Side-chain substitutions in a nanobody against a DUF167 protein

The target is a DUF167 domain-containing protein, or possibly one domain of it. The site is a surface of β-strands and adjoining loops that mixes hydrophobic and charged side chains.

Target sequence: MLYRVSVSFHKNYLTIKNDSIEIGIMEKPVKGKANAVIVKQIAKHLGVSKSKVRIIAGEKSQDKIIEVMS

Starting nanobody (VHH, 123 residues): QLQLQESGPGLVKPSETLSLTCTVSGGSIATPYTLWGWIRQPPGKGLEWIGDIYYKGDTYYNPSLENRVTISVDTSKNQFSLKLSSVTAADTAVYYCARKAFDERTQRIKRVRGQGTLVTVSS

Backbone model:
Amino acid sequence: MLYRVSVSFHKNYLTIKNDSIEIGIMEKPVKGKANAVIVKQIAKHLGVSKSKVRIIAGEKSQDKIIEVMS
Amino acid sequence: QLQLQESGPGLVKPSETLSLTCTVSGGSIATPYTLWGWIRQPPGKGLEWIGDIYYKGDTYYNPSLENRVTISVDTSKNQFSLKLSSVTAADTAVYYCARKAFDERTQRIKRVRGQGTLVTVSS
């Protein structure tokens, strides 16, 4: 399942509508750390393992494509 | 209207590199939330995903093919390409280029593909 993900900083929230995820995280925008938090929070929200959540486009960008494996 | 057209040699010799180009018209390849990709269908079999590229260069490949696959994008020509090295008869298939794009109106990922081009690997 593919999602468009829009990332914001300094505000904690997560909303999903159809194939779109809007996620806010409180962590600093250090790319490696932010991406790990994004993957973890999406996995937790969907009730899946982190190993099933993968960033496939926009790894260094606030605009991402993420795959959730079933 | 957006269109995708595959082009390249229809016959490739074993051990050589299969090389295809997809030309995009009616829209820009440099588009956020959009993946440009390749899929193939060997004779009598299902569709097999090969890989995707984001216009900024990020790639994602099928693990079974990743050692032989390179996908590239040329935004100035509005094209993206596939190279598959060390081909064998098992690589004979219809090859399709494809677009996966987020549609703001429906809030869903939409999929479009070209009409396909047959590539035969034969001596």

Every structure here is predicted, and every binding outcome is computed from those structures rather than measured. Residues are numbered sequentially along each chain, not by an antibody scheme.

In the starting model, the binder's CDR1 loop lies against target Arg4, Ile56, Asp63 and Ile65. CDR2 follows the target's stretch from Arg54 to Gly58, while CDR3 meets target Leu2, Arg4 and Asn18 through Ser20. Each mutant is made from, and compared with, the parent sequence, meaning the best design so far.

The binder is first altered by Pro32→Arg, and its predicted grip on the target tightens. This CDR1 proline has no steady partner, whereas arginine rests against target Asp63 and forms a salt bridge with it, a plausible source of the gain. Elsewhere, binder Asp58 adds a hydrogen bond to the backbone of target Glu59, and binder Tyr33 leaves target Ile65. Arg32 is carried forward.

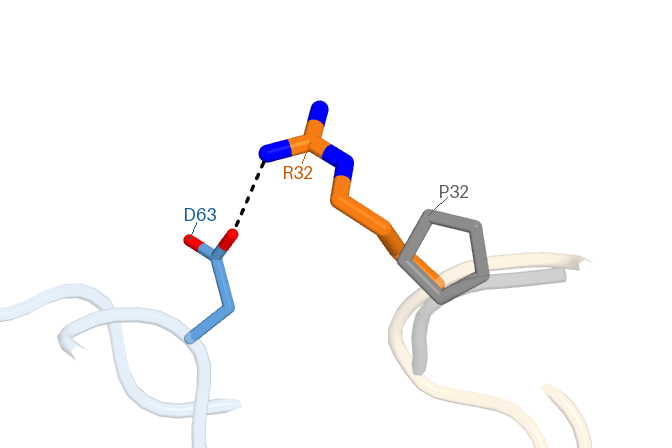
Pro32→Arg beside target Asp63, with the old side chain gray, the new one orange and the target's residues blue. In every panel, a dashed line is a polar contact in that particular model; the text goes by what most predictions agree on, which may be fewer bonds.

For Asp58→Asn in CDR2, the prediction is weaker binding than the parent sequence. Aspartate hydrogen-bonds to the backbone of target Gly58 and Glu59, but asparagine, despite its similar shape, holds no lasting contact. A charged carboxylate is probably the better partner for this loop's backbone NH groups. Asp58 stays.

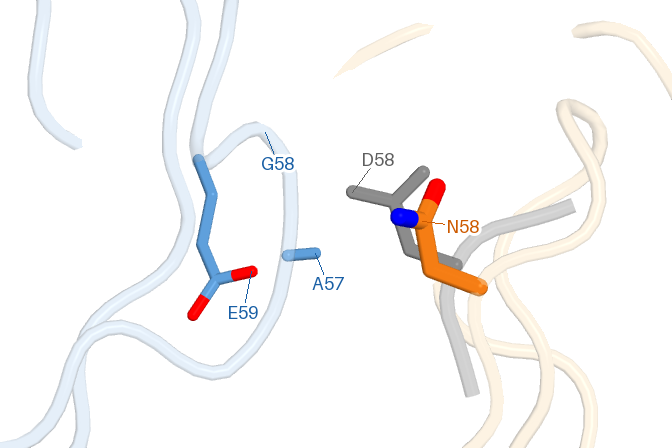
Asp58→Asn with target Ala57, Gly58 and Glu59.

With Arg111→Met in CDR3, the binder is predicted to perform like the parent sequence. Arginine only grazes target Leu2, and methionine finds no stable contact, which suggests a peripheral position. Contacts shift elsewhere without apparent net benefit, and the substitution is not kept.

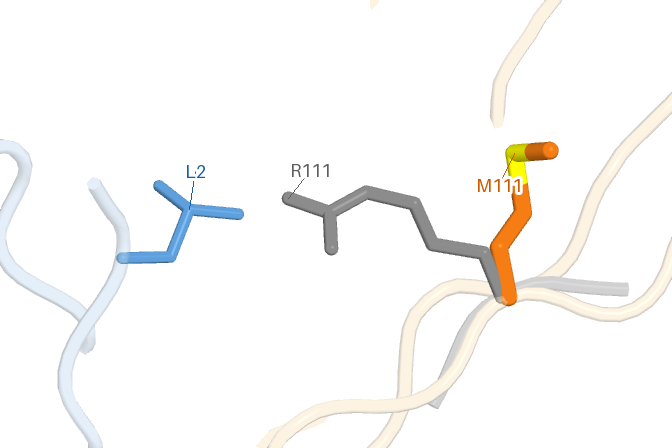
Arg111→Met with target Leu2.

Given Tyr33→Phe in CDR1, modelled binding drops. Both rings lie against target Arg4 and Asp63, and phenylalanine also reaches target Lys64, but without the hydroxyl the hydrogen bond to Asp63 disappears. Binder Arg32 stops packing against that aspartate too. Polar contacts gained elsewhere apparently do not compensate, so Tyr33 remains.

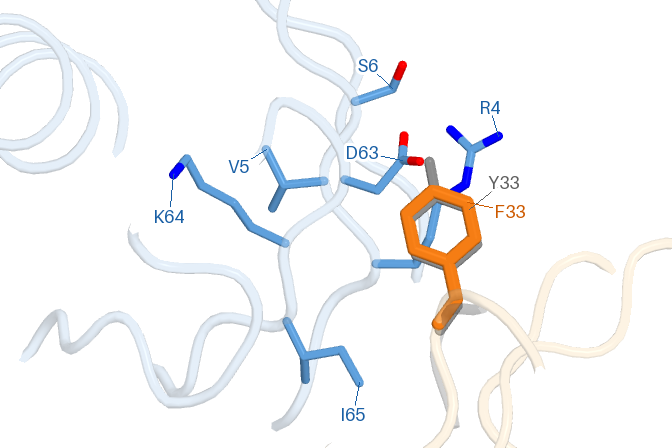
Tyr33→Phe among target residues including Arg4, Asp63, Lys64 and Ile65.

Introducing Tyr60→His in CDR2 is expected to raise binding greatly. Tyrosine touches target Arg54 and Ile56 and hydrogen-bonds to the arginine, while histidine keeps only Ile56. However, binder Tyr33, Tyr54 and Asp58 gain packing against target Lys64, Ile65 and Ala57, respectively. The smaller ring may let these residues settle closer, outweighing the loss of binder Asp58's bond to target Glu59 and binder Arg108's salt bridge to target Asp19. His60 joins Arg32 in the parent sequence.

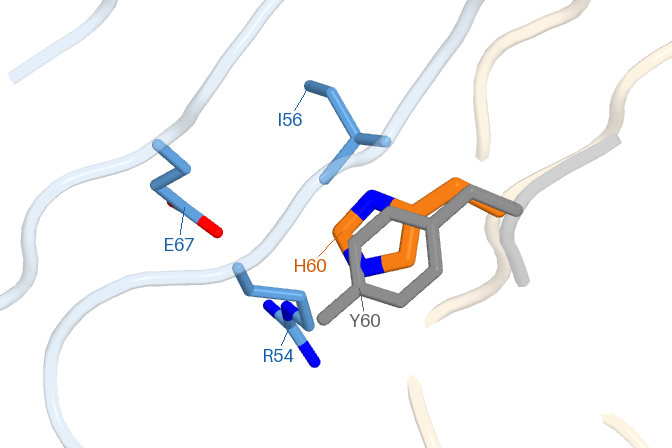
Tyr60→His with target Arg54, Ile56 and Glu67.

Leu35→Gln in CDR1 renders the nanobody a weaker binder in the prediction. Leucine makes a hydrophobic contact with target Ile65. The mutant docks differently, with glutamine against target Met1 and hydrogen-bonded to the backbone of target Leu2. A polar amide may be a poor match for the original nonpolar spot. Leu35 is retained.

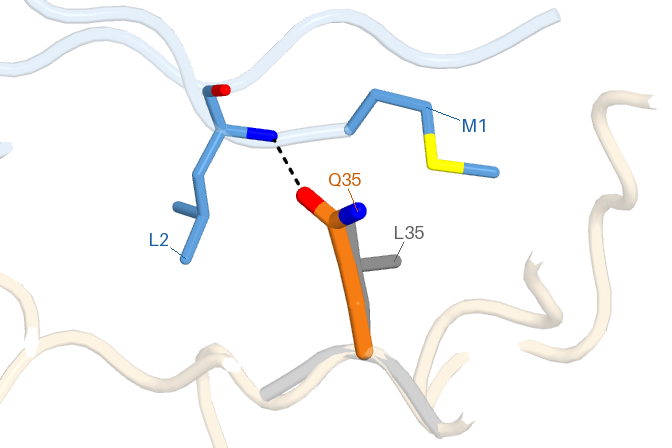
Leu35→Gln with target Met1 and Leu2, the old binder laid onto the new pose.

When the binder is altered by His60→Phe, its computed grip loosens. Either ring sits against target Ile56, so the contacts do not explain the difference. Since histidine fares better than both tyrosine and phenylalanine, its small size or ring nitrogens may matter more than the mere absence of a hydroxyl. His60 stays.

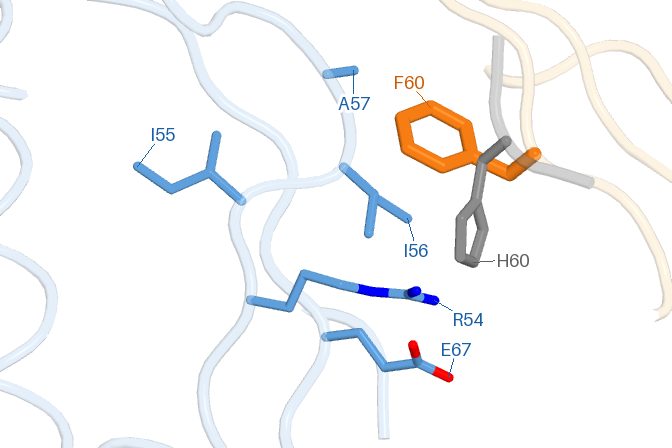
His60→Phe with target Arg54 through Ala57 and Glu67.

For Tyr54→Gln in CDR2, predicted binding is weakened relative to the parent sequence. Tyrosine spans target Ala57 and Ile65, whereas glutamine reaches only Ala57, and binder Asp58 loses its own packing against that alanine. A broad aromatic ring seems to cover this hydrophobic patch better than a flexible polar chain. Tyr54 is kept.

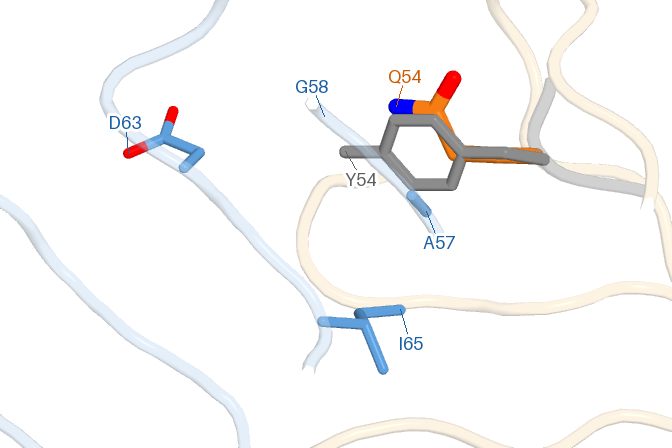
Tyr54→Gln with target Ala57, Gly58, Asp63 and Ile65.

Carrying Arg32→Lys, the modelled binder performs about as well as the parent sequence. Lysine reproduces both the packing and the salt bridge with target Asp63. The useful feature therefore appears to be a positive charge on a long side chain, which either residue supplies. The parent sequence keeps arginine.

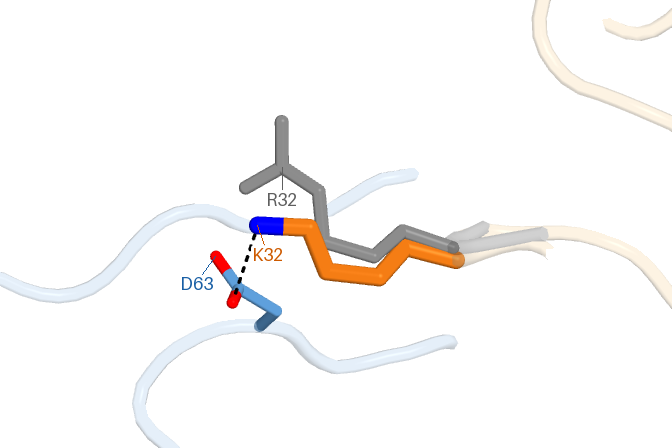
Arg32→Lys beside target Asp63.

With Thr34→Trp in CDR1, predicted binding drops sharply. Threonine only brushes target Ile65, yet the mutant cannot be placed reliably on the target, leaving no new contacts to interpret. The bulky indole might disturb the loop that presents binder Tyr33 and Leu35. A position with little direct contact is not necessarily free to change, and Thr34 remains.

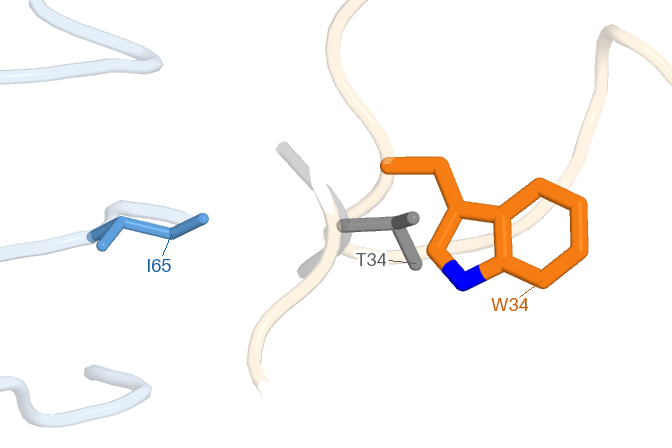
Thr34→Trp with target Ile65.

Introducing Arg32→Asn is predicted to lower binding. The short, neutral asparagine scarcely reaches target Asp63 and forms no salt bridge, and binder Tyr54 also loses target Ile65. Taken with proline and lysine, this supports the inference that position 32 benefits from reach and positive charge. Arg32 stays.

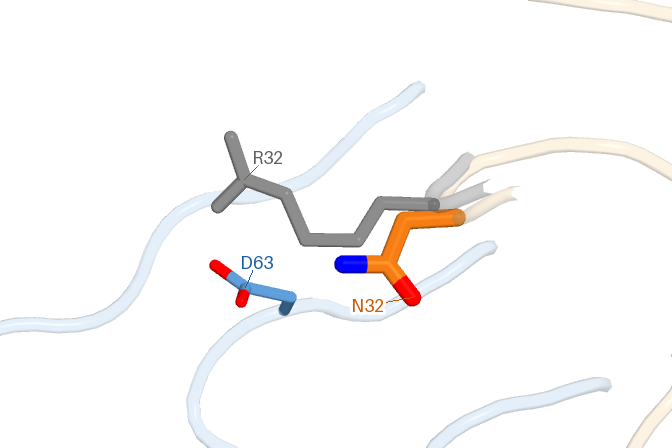
Arg32→Asn beside target Asp63.

Asp58→Thr leaves the binder with much lower computed affinity. Aspartate lies against target Ala57 and hydrogen-bonds to the backbone of target Gly58, while threonine does neither and just skims target Ile56. Binder Tyr54 and Gln107 also part from target Ile65 and Lys17, respectively. Neither neutral replacement holds the loop, which again points to the carboxylate, and Asp58 is retained.

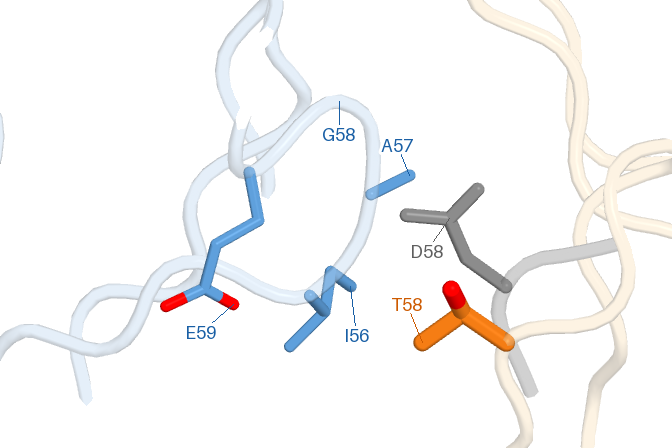
Asp58→Thr with target Ile56, Ala57, Gly58 and Glu59.

The binder is altered by Phe102→Leu in CDR3, and its predicted grip loosens greatly. Phenylalanine rests on target Arg4 and Ser20, but with leucine no dependable binding arrangement emerges. Hydrophobicity alone seems insufficient here, perhaps because a flat aromatic face is well suited to lying along an arginine. Phe102 stays.

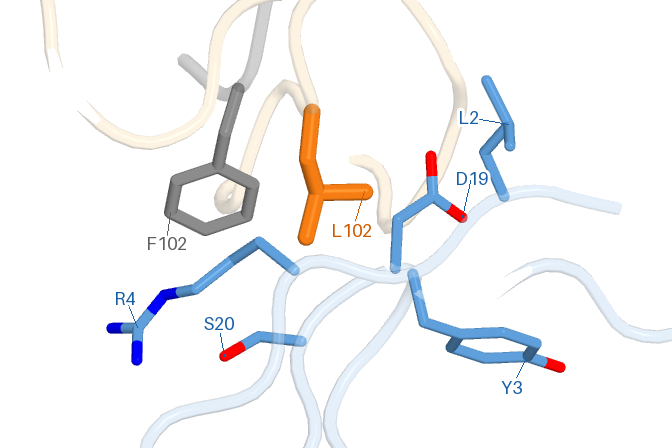
Phe102→Leu laid onto the earlier design's pose, with target residues including Arg4, Asp19 and Ser20.

For Phe102→Glu, the prediction is far weaker binding than the parent sequence. Glutamate could in principle pair with target Arg4, but the model settles on no trustworthy complex. The substitution removes the ring and would put a negative charge near target Asp19. Loss of the aromatic surface is the explanation that also fits leucine, and phenylalanine is kept.

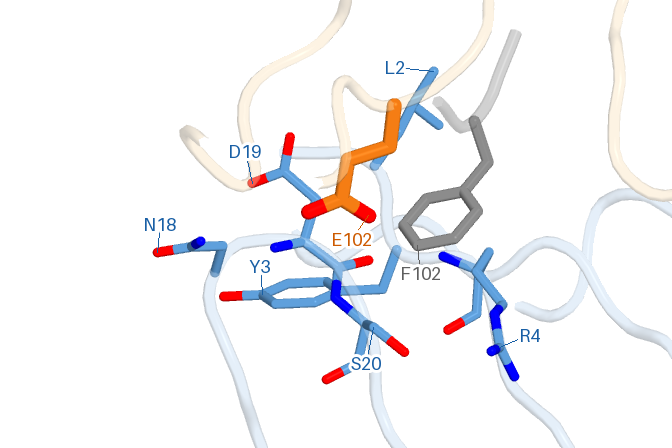
Phe102→Glu laid onto the earlier design's pose, with target residues including Arg4, Asn18, Asp19 and Ser20.

With Glu104→Phe in CDR3, the binder is expected to match the parent sequence. Although this glutamate forms a salt bridge with target Arg4 in the starting model, it makes only glancing contact in the parent sequence, as does phenylalanine. Tolerance of so different a side chain suggests that the position contributes little. The substitution is not adopted.

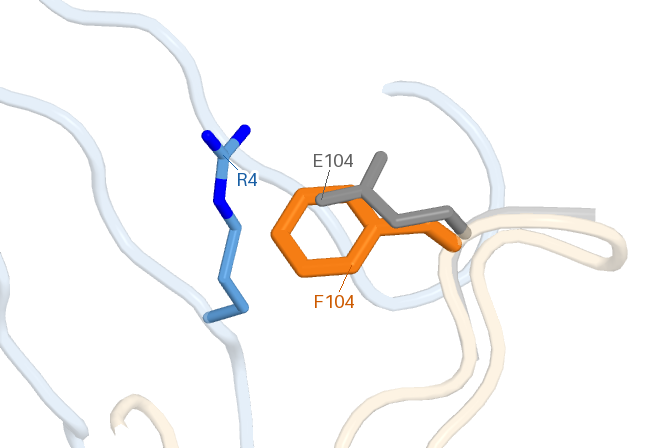
Glu104→Phe with target Arg4.

Given Leu35→Arg, computed binding falls steeply. Leucine sits against target Ile65, whereas the mutant's placement on the target is too uncertain to describe. As with glutamine, a polar group probably suits this hydrophobic spot poorly, and arginine adds length and a charge that is costly to bury. Leu35 remains.

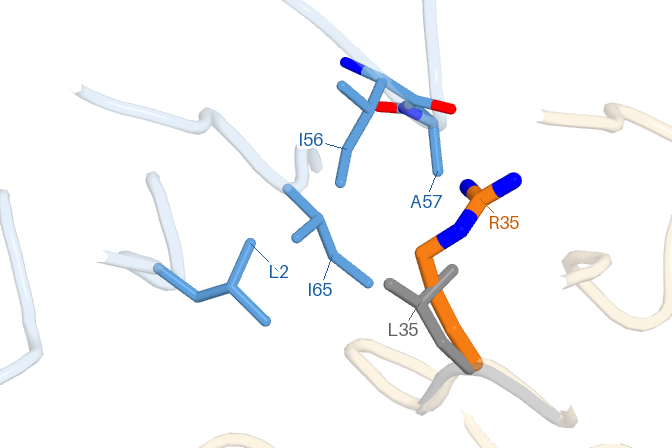
Leu35→Arg laid onto the earlier design's pose, with target Leu2, Ile56, Ala57 and Ile65.

Introducing Arg111→Tyr leaves predicted binding about level. Tyrosine, like arginine, hardly meets target Leu2. Charged, aliphatic and aromatic side chains all behave similarly here, as would be expected at the rim of an interface. Arg111 stays.

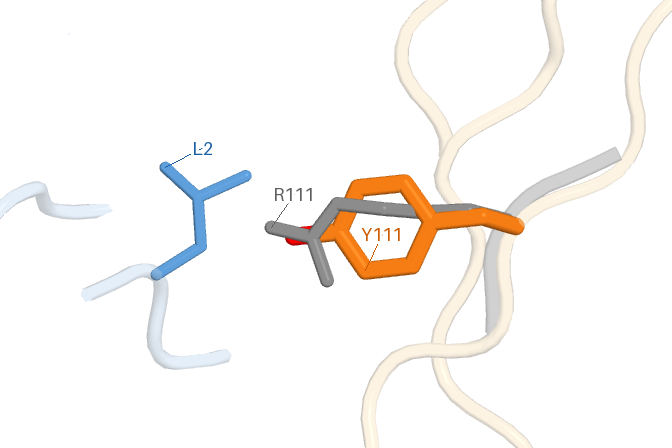
Arg111→Tyr with target Leu2.

Ile109→Thr in CDR3 renders the nanobody a much weaker binder in the model. Isoleucine packs against target Leu2 and Asp19, and its backbone hydrogen-bonds to that aspartate. Threonine preserves the backbone bond and adds another hydrogen bond to target Asp19, but loses the packing. Although binder Phe102 now touches the same aspartate, the new contacts apparently cannot replace the lost hydrophobic cover. Ile109 is kept.

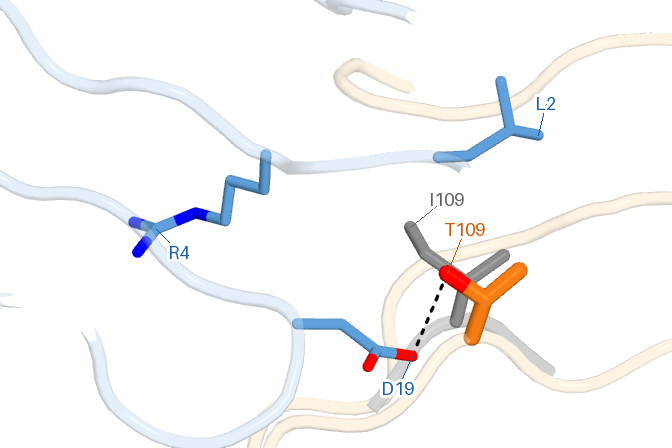
Ile109→Thr with target Leu2, Arg4 and Asp19.

The best design overall carries Pro32→Arg and Tyr60→His. It is predicted to bind far better than the starting nanobody, and its interface is modelled with confidence.

Final sequence: QLQLQESGPGLVKPSETLSLTCTVSGGSIATRYTLWGWIRQPPGKGLEWIGDIYYKGDTHYNPSLENRVTISVDTSKNQFSLKLSSVTAADTAVYYCARKAFDERTQRIKRVRGQGTLVTVSS

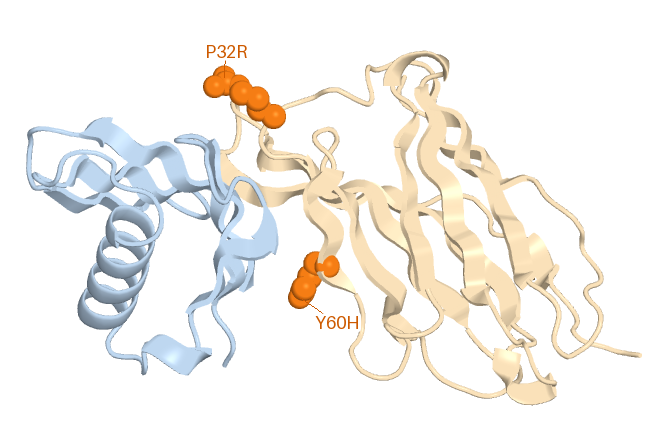
The whole final complex, with the target pale blue, the binder pale orange and the side chains from Pro32→Arg and Tyr60→His as orange spheres.

Around target Asp63, the predictions favor a long, positively charged side chain at binder position 32, either arginine or lysine, next to the hydrogen-bonding Tyr33. Over the target's hydrophobic patch of Ile56, Ala57 and Ile65, they favor the binder's nonpolar Leu35, aromatic Tyr54 and compact His60, with Asp58 offering its carboxylate to the backbone of target Gly58. In CDR3 they favor aromatic Phe102 against target Arg4 and Ser20, and hydrophobic Ile109 against target Leu2. Binder residues 106 to 108 also hydrogen-bond to the target's Asn18–Asp19 loop, though no mutant tests them.

Binder positions 104 and 111 accept the substitutions tried without predicted gain. The predictions argue against polar replacements at 35, 54 and 109, neutral ones at 32 and 58, removing the hydroxyl at 33 or the ring at 102, larger rings at 60, and tryptophan at 34. Overall, they favor a binder that pairs a charge with target Asp63 while keeping the target's hydrophobic side chains closely covered.